Designing a minibinder against Bacillus subtilis YpzJ

The target is the uncharacterized protein YpzJ from Bacillus subtilis.

Target sequence: MNNKGCIKCGSTEAGQKEIATTGTGLSKLFDVQHNRFLVVYCKNCGYSEFYNKESSTAGNILDLFFGG

Starting binder sequence: DNYIPPKLLAPLLKAIAEIIIEEHPNLKDEIERVFKIVLDDFRGAPVSRASLWLKKDGNAEFTLEGVRDGDTLIFVIEIIDGRITHRFERPPN

Folding the sequences together gives this model.
Amino acid sequence: MNNKGCIKCGSTEAGQKEIATTGTGLSKLFDVQHNRFLVVYCKNCGYSEFYNKESSTAGNILDLFFGG
Amino acid sequence: DNYIPPKLLAPLLKAIAEIIIEEHPNLKDEIERVFKIVLDDFRGAPVSRASLWLKKDGNAEFTLEGVRDGDTLIFVIEIIDGRITHRFERPPN
Repeated sequence: MNNKGCIKCGSTEAGQKEIATTGTGLSKLFDVQHNRFLVVYCKNCGYSEFYNKESSTAGNILDLFFGG
Repeated sequence: DNYIPPKLLAPLLKAIAEIIIEEHPNLKDEIERVFKIVLDDFRGAPVSRASLWLKKDGNAEFTLEGVRDGDTLIFVIEIIDGRITHRFERPPN
């Protein structure tokens, strides 16, 4: 129904960035392989969601973040 | 179709914990302990949503939603006023 905007604040101002895990920092979590995730974040309130880059196509991530 | 598969849970949690530790370095050991609890509890469950809310007041909320045996699993970690708490939310019957 209303699938436009951040689920916390309603803003449509969002950014994306890619993050990866490399074998740094956390001795209790093992880095089995280099993995990449896409982070979509609200520029207004700071809410973020994490998506698997390999399972997502370029066109659908904002739809998921804005109410998918 | 947009699940994070169980094999990616540990890398995902590692990345999120590092983000939270960067914001709250004094809570590093507690964050690592709580994230190990999440990893153990969600072992084998595909993740349907992983969200992090870094609020302007310095508080934070991490939510992990997954599916196991047809039920929704929800785990919530909060950092409020420099203290970390966690809870497991159960699906309705």

All structures and effects on binding described here come from computational prediction, not from measurement.

The first variant, D41L+W53L+N93S, is predicted to be neutral relative to the starting binder, which remains the parent sequence. Binder positions 41 and 93 have no lasting contact with the target before or after. In the binder's first strand, W53 lies against target K8, C45, G46 and Y47 and hydrogen bonds to the C45 backbone, whereas leucine reaches only Y47. Either the indole is dispensable or new contacts near the binder's N terminus compensate.

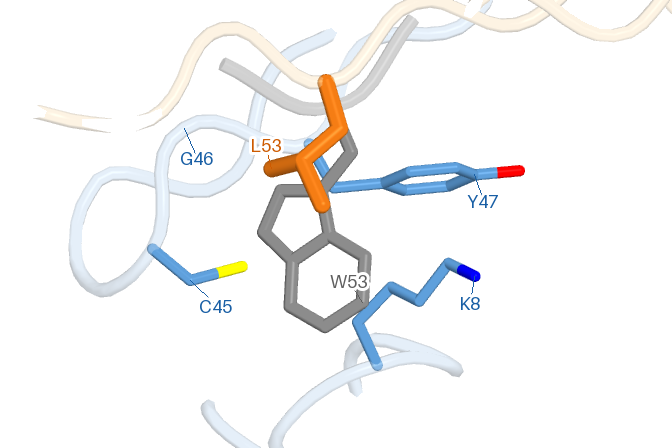
W53L is shown with the old side chain in gray, the new one in orange, and target K8, C45, G46 and Y47 in blue. Only one of the repeated predictions is pictured each time, with dashes for its possible hydrogen bonds; some don't hold up in repeat predictions, and the text doesn't count them.

N2V, in the binder's N-terminal loop, makes no appreciable difference to the prediction and is not kept. Valine preserves asparagine's contact with target L64 and also touches S55, so the amide appears unnecessary here.

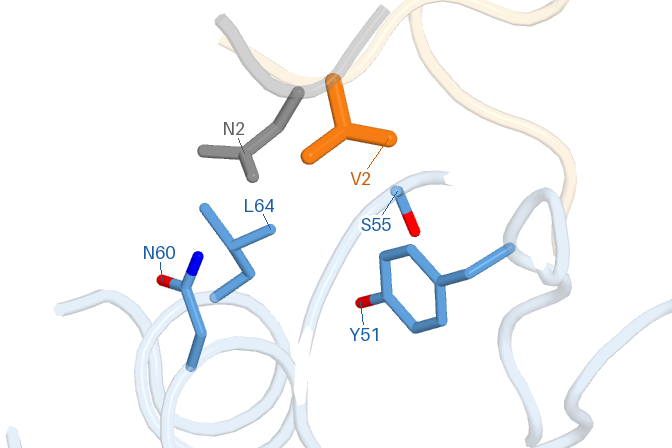
N2V is shown with target Y51, S55, N60 and L64.

Y3P+I19M+S51T is disfavored by the calculation. Binder position 3 only grazes the target in either form, methionine meets target F50 as isoleucine does, and threonine adds target E49 to serine's contact with Y47. Binder P11 loses target N35, but the contacts offer no clear explanation.

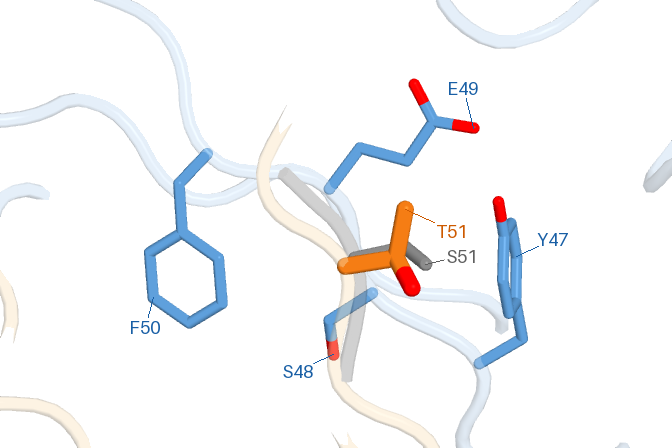
S51T appears beside target Y47, S48, E49 and F50.

A50I is predicted to be neutral, and the parent sequence stands. This first-strand residue keeps its main-chain hydrogen bond to target F50, and the larger side chain now leans on that residue too. The binder also shifts on the target, perhaps to accommodate the added bulk.

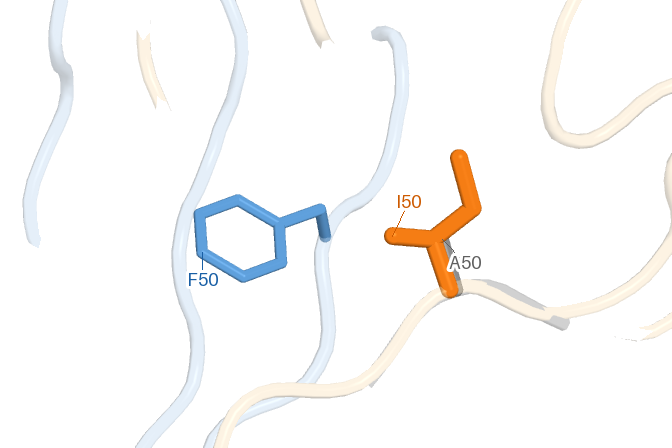
A50I is shown next to target F50.

P91Y is predicted to be beneficial and enters the parent sequence. Neither proline nor tyrosine at this site in the binder's fourth strand makes a persistent target contact, so the interface does not explain the gain. Tyrosine generally suits a strand better than proline, which lacks a backbone NH, and it may improve the binder's own fold.

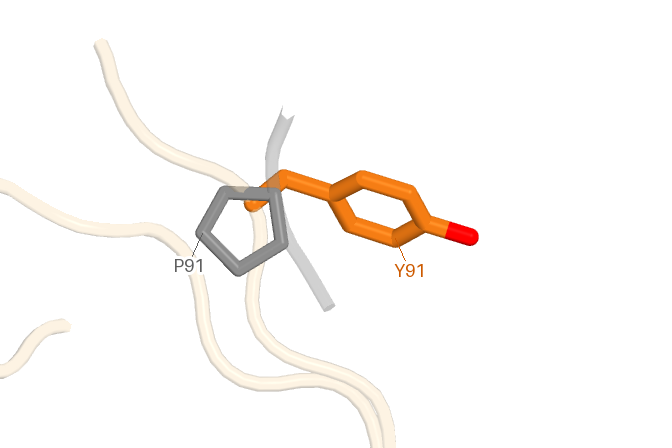
P91Y is shown with no target residue near enough to draw.

The variant N2H+K14V+A15I is expected to be a slightly stronger binder and becomes the parent sequence. Histidine retains the contact with target L64. In the binder's first helix, K14 and A15 only brush the target, while V14 settles against target L26, S27, F30 and V32, and I15 against I19, A20, T21 and F37. Binder E18 also gains a hydrogen bond to the target L26 backbone. Covering these largely nonpolar surfaces plausibly helps, though this variant cannot assign the credit to one substitution.

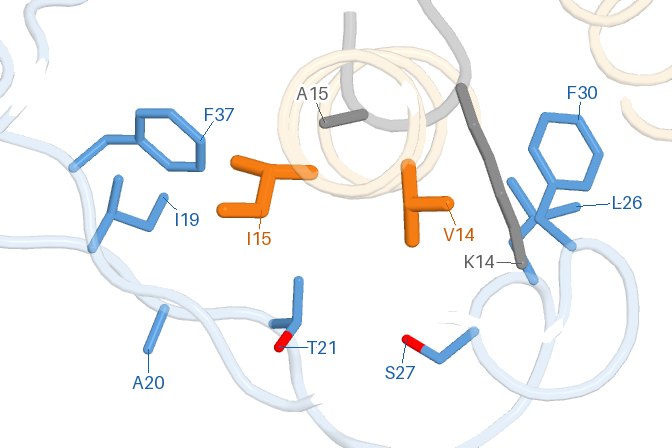
K14V and A15I are shown among target I19, A20, T21, L26, S27, F30 and F37.

A17I+R49K+S51R is predicted to be deleterious. Isoleucine reaches target F30, where alanine only skims L26. The salt bridge from binder R49 to target E49 disappears with lysine, while the new R51 pairs with E49 and hydrogen bonds to target Y47. The relocated charge may be a poor replacement, but the first helix also loses contacts, including the hydrogen bond from binder E18.

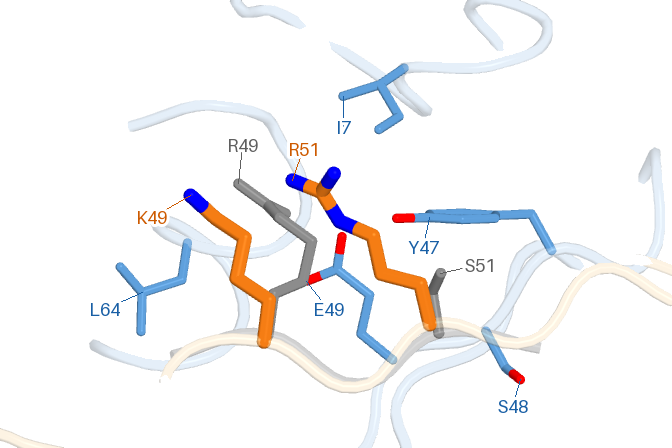
S51R and R49K appear with target I7, Y47, S48, E49 and L64.

I19M+E32I+K36R is favored by the calculation, and all three substitutions join the parent sequence. Binder M19 keeps the contacts with target I19 and F50, and binder R36 stays on target F30. The clearest change is in the second helix, where E32 touches only target L26 but I32 spans L26, L29 and F30. Replacing a carboxylate with hydrocarbon beside this hydrophobic patch is a reasonable explanation, although E32I is not tested alone.

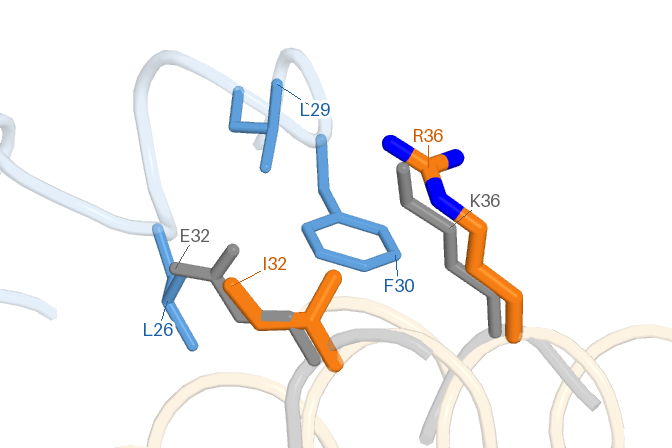
E32I and K36R are shown with target L26, L29 and F30.

With M19K+I21V+R49A, the design is expected to be a weaker binder. Lysine gives up methionine's contact with target F50 and brings a positive charge close to target K17. The shorter valine no longer reaches target L26, and alanine cannot form the salt bridge to target E49. Any of these changes could contribute.

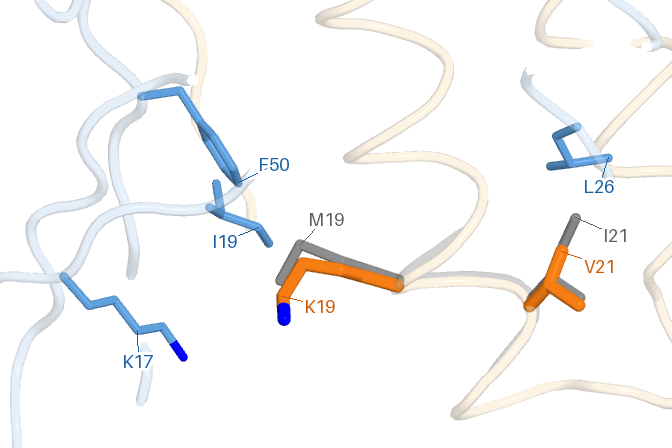
M19K and I21V appear with target K17, I19, L26 and F50.

R36M is predicted to be neutral and is not carried forward. Methionine keeps arginine's contact with target F30 and adds L29, while other contacts rearrange. The nonpolar stretch of either side chain may be all that this second-helix site needs.

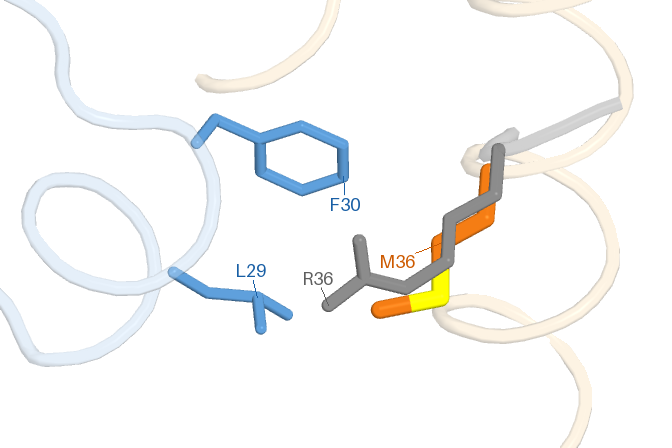
R36M is shown beside target L29 and F30.

I15A, a return to the starting residue, is neither favored nor disfavored, so the parent sequence keeps isoleucine. Packing against target I19, A20, T21 and F37 dwindles to glancing contact with I19 and T21. A residue with extensive contacts can therefore be dispensable, which hints that the earlier slight gain owes more to K14V or N2H.

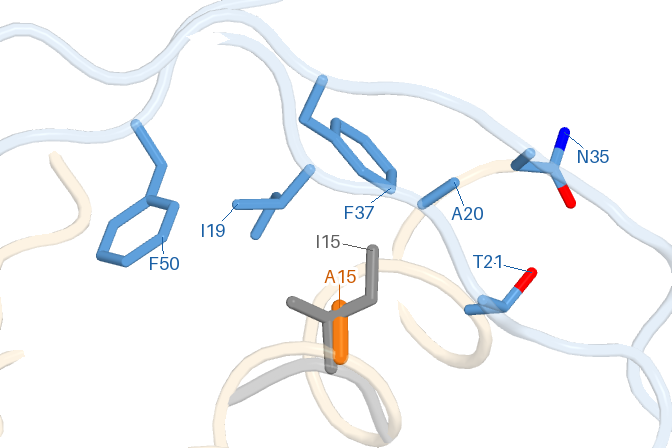
I15A is shown with target I19, A20, T21, N35, F37 and F50.

For W53F the predicted effect is neutral, and tryptophan stays. Phenylalanine still lies against target K8, C45 and Y47 and picks up G46, but it cannot hydrogen bond to the C45 backbone. In agreement with the earlier leucine variant, that bond seems to contribute little.

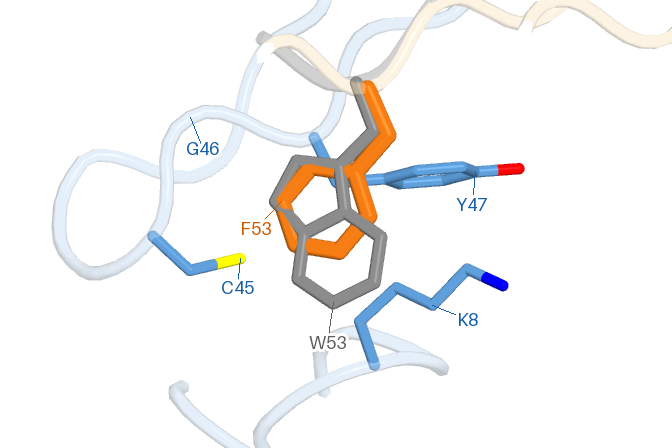
W53F appears with target K8, C45, G46 and Y47.

I15Q is predicted to be deleterious. Glutamine keeps target I19 and T21 and hydrogen bonds to the T21 backbone, but loses A20 and F37. Since alanine is tolerated, lost packing alone is an unlikely cause. More probably, partly burying a polar amide costs more than the new hydrogen bond repays.

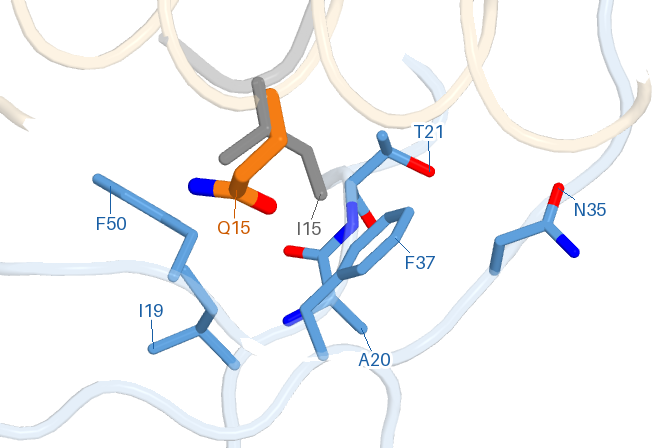
I15Q is shown among target I19, A20, T21, N35, F37 and F50.

V14Y+E18Q+W53Y is disfavored by the calculation. Binder Y14 retains valine's partners and adds target T21 and a hydrogen bond to the T24 backbone. However, Q18 loses the hydrogen bond to target L26, Y53 loses the one to target C45, and binder I32 comes away from target L29 and F30. A bulky ring at position 14 may disturb the fit around this patch, but the three substitutions cannot be separated.

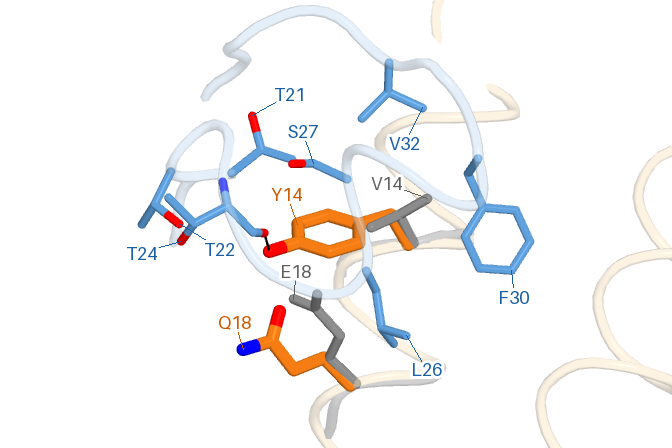
V14Y and E18Q appear with target T21, T22, T24, L26, S27, F30 and V32.

The A50Y variant is expected to be a much weaker binder. Like isoleucine earlier, tyrosine keeps the main-chain hydrogen bond and adds packing against target F50. Elsewhere, binder V14, M19 and I32 lose target V32, I19 and L29, respectively. Since isoleucine is tolerated in the starting binder, the likely problem is that an aromatic ring is too large to fit here without disturbing both helices' contacts.

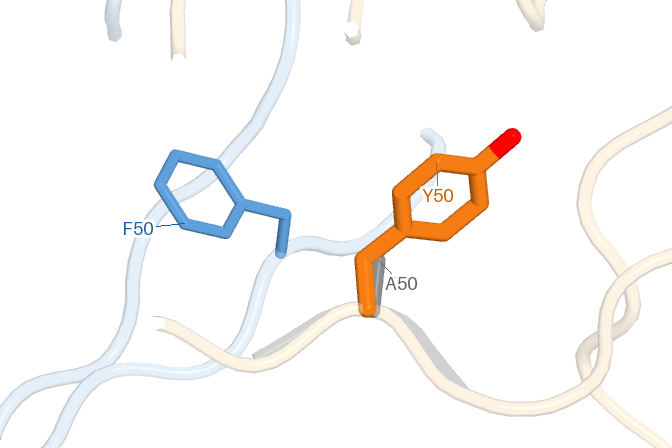
A50Y is shown next to target F50.

P11Y, in the binder's first helix, is predicted to be deleterious. Both residues touch target V32, N35 and F37, so the local contacts do not explain the result. Proline's compact shape may help seat the helix, since with tyrosine binder V14 loses target S27 and binder E18 loses its hydrogen bond to target L26.

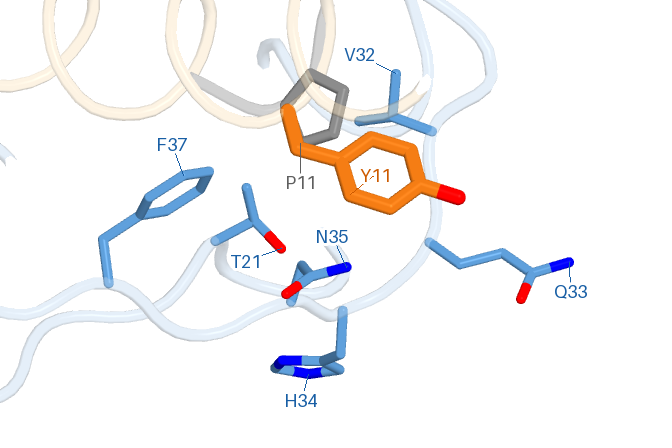
P11Y appears with target T21, V32, Q33, H34, N35 and F37.

The best design overall carries N2H+K14V+A15I+I19M+E32I+K36R+P91Y. The calculation favors it by a large margin over the starting binder and models its interface with confidence.

Final binder sequence: DHYIPPKLLAPLLVIIAEMIIEEHPNLKDEIIRVFRIVLDDFRGAPVSRASLWLKKDGNAEFTLEGVRDGDTLIFVIEIIDGRITHRFERYPN

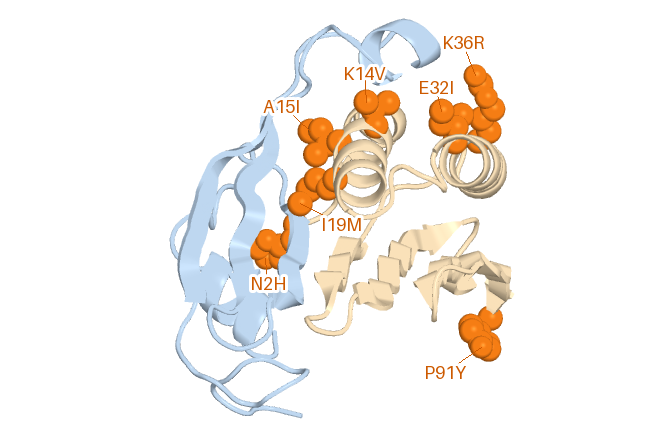
The whole final complex is shown with the target in pale blue, the binder in pale orange, and side chains that differ from the start as orange spheres.

Against YpzJ, the predictions favor a binder that combines strand pairing with hydrophobic coverage. Binder A50 and L52 form main-chain hydrogen bonds with target F50 and S48, and position 50 is best left small, since isoleucine brings no gain and tyrosine is strongly disfavored. Binder R49 is worth keeping opposite target E49, although both disfavored variants that remove it carry other substitutions. Binder position 53 accepts tryptophan or phenylalanine, and apparently leucine, against target Y47.

On the helices, the favored design sets binder L8, P11, L12, I15, I16 and M19 against the surface around target I19, F37 and F50, and binder V14, I21, I32 and L39 against the patch formed by target L26, L29 and F30. The predictions support moderately sized aliphatic side chains at binder positions 14 and 32, alanine or isoleucine at 15, arginine or methionine at 36 and, away from the interface, tyrosine over proline at 91. They argue against tyrosine at 11 and glutamine at 15 and, less certainly, against tyrosine at 14 and lysine at 19.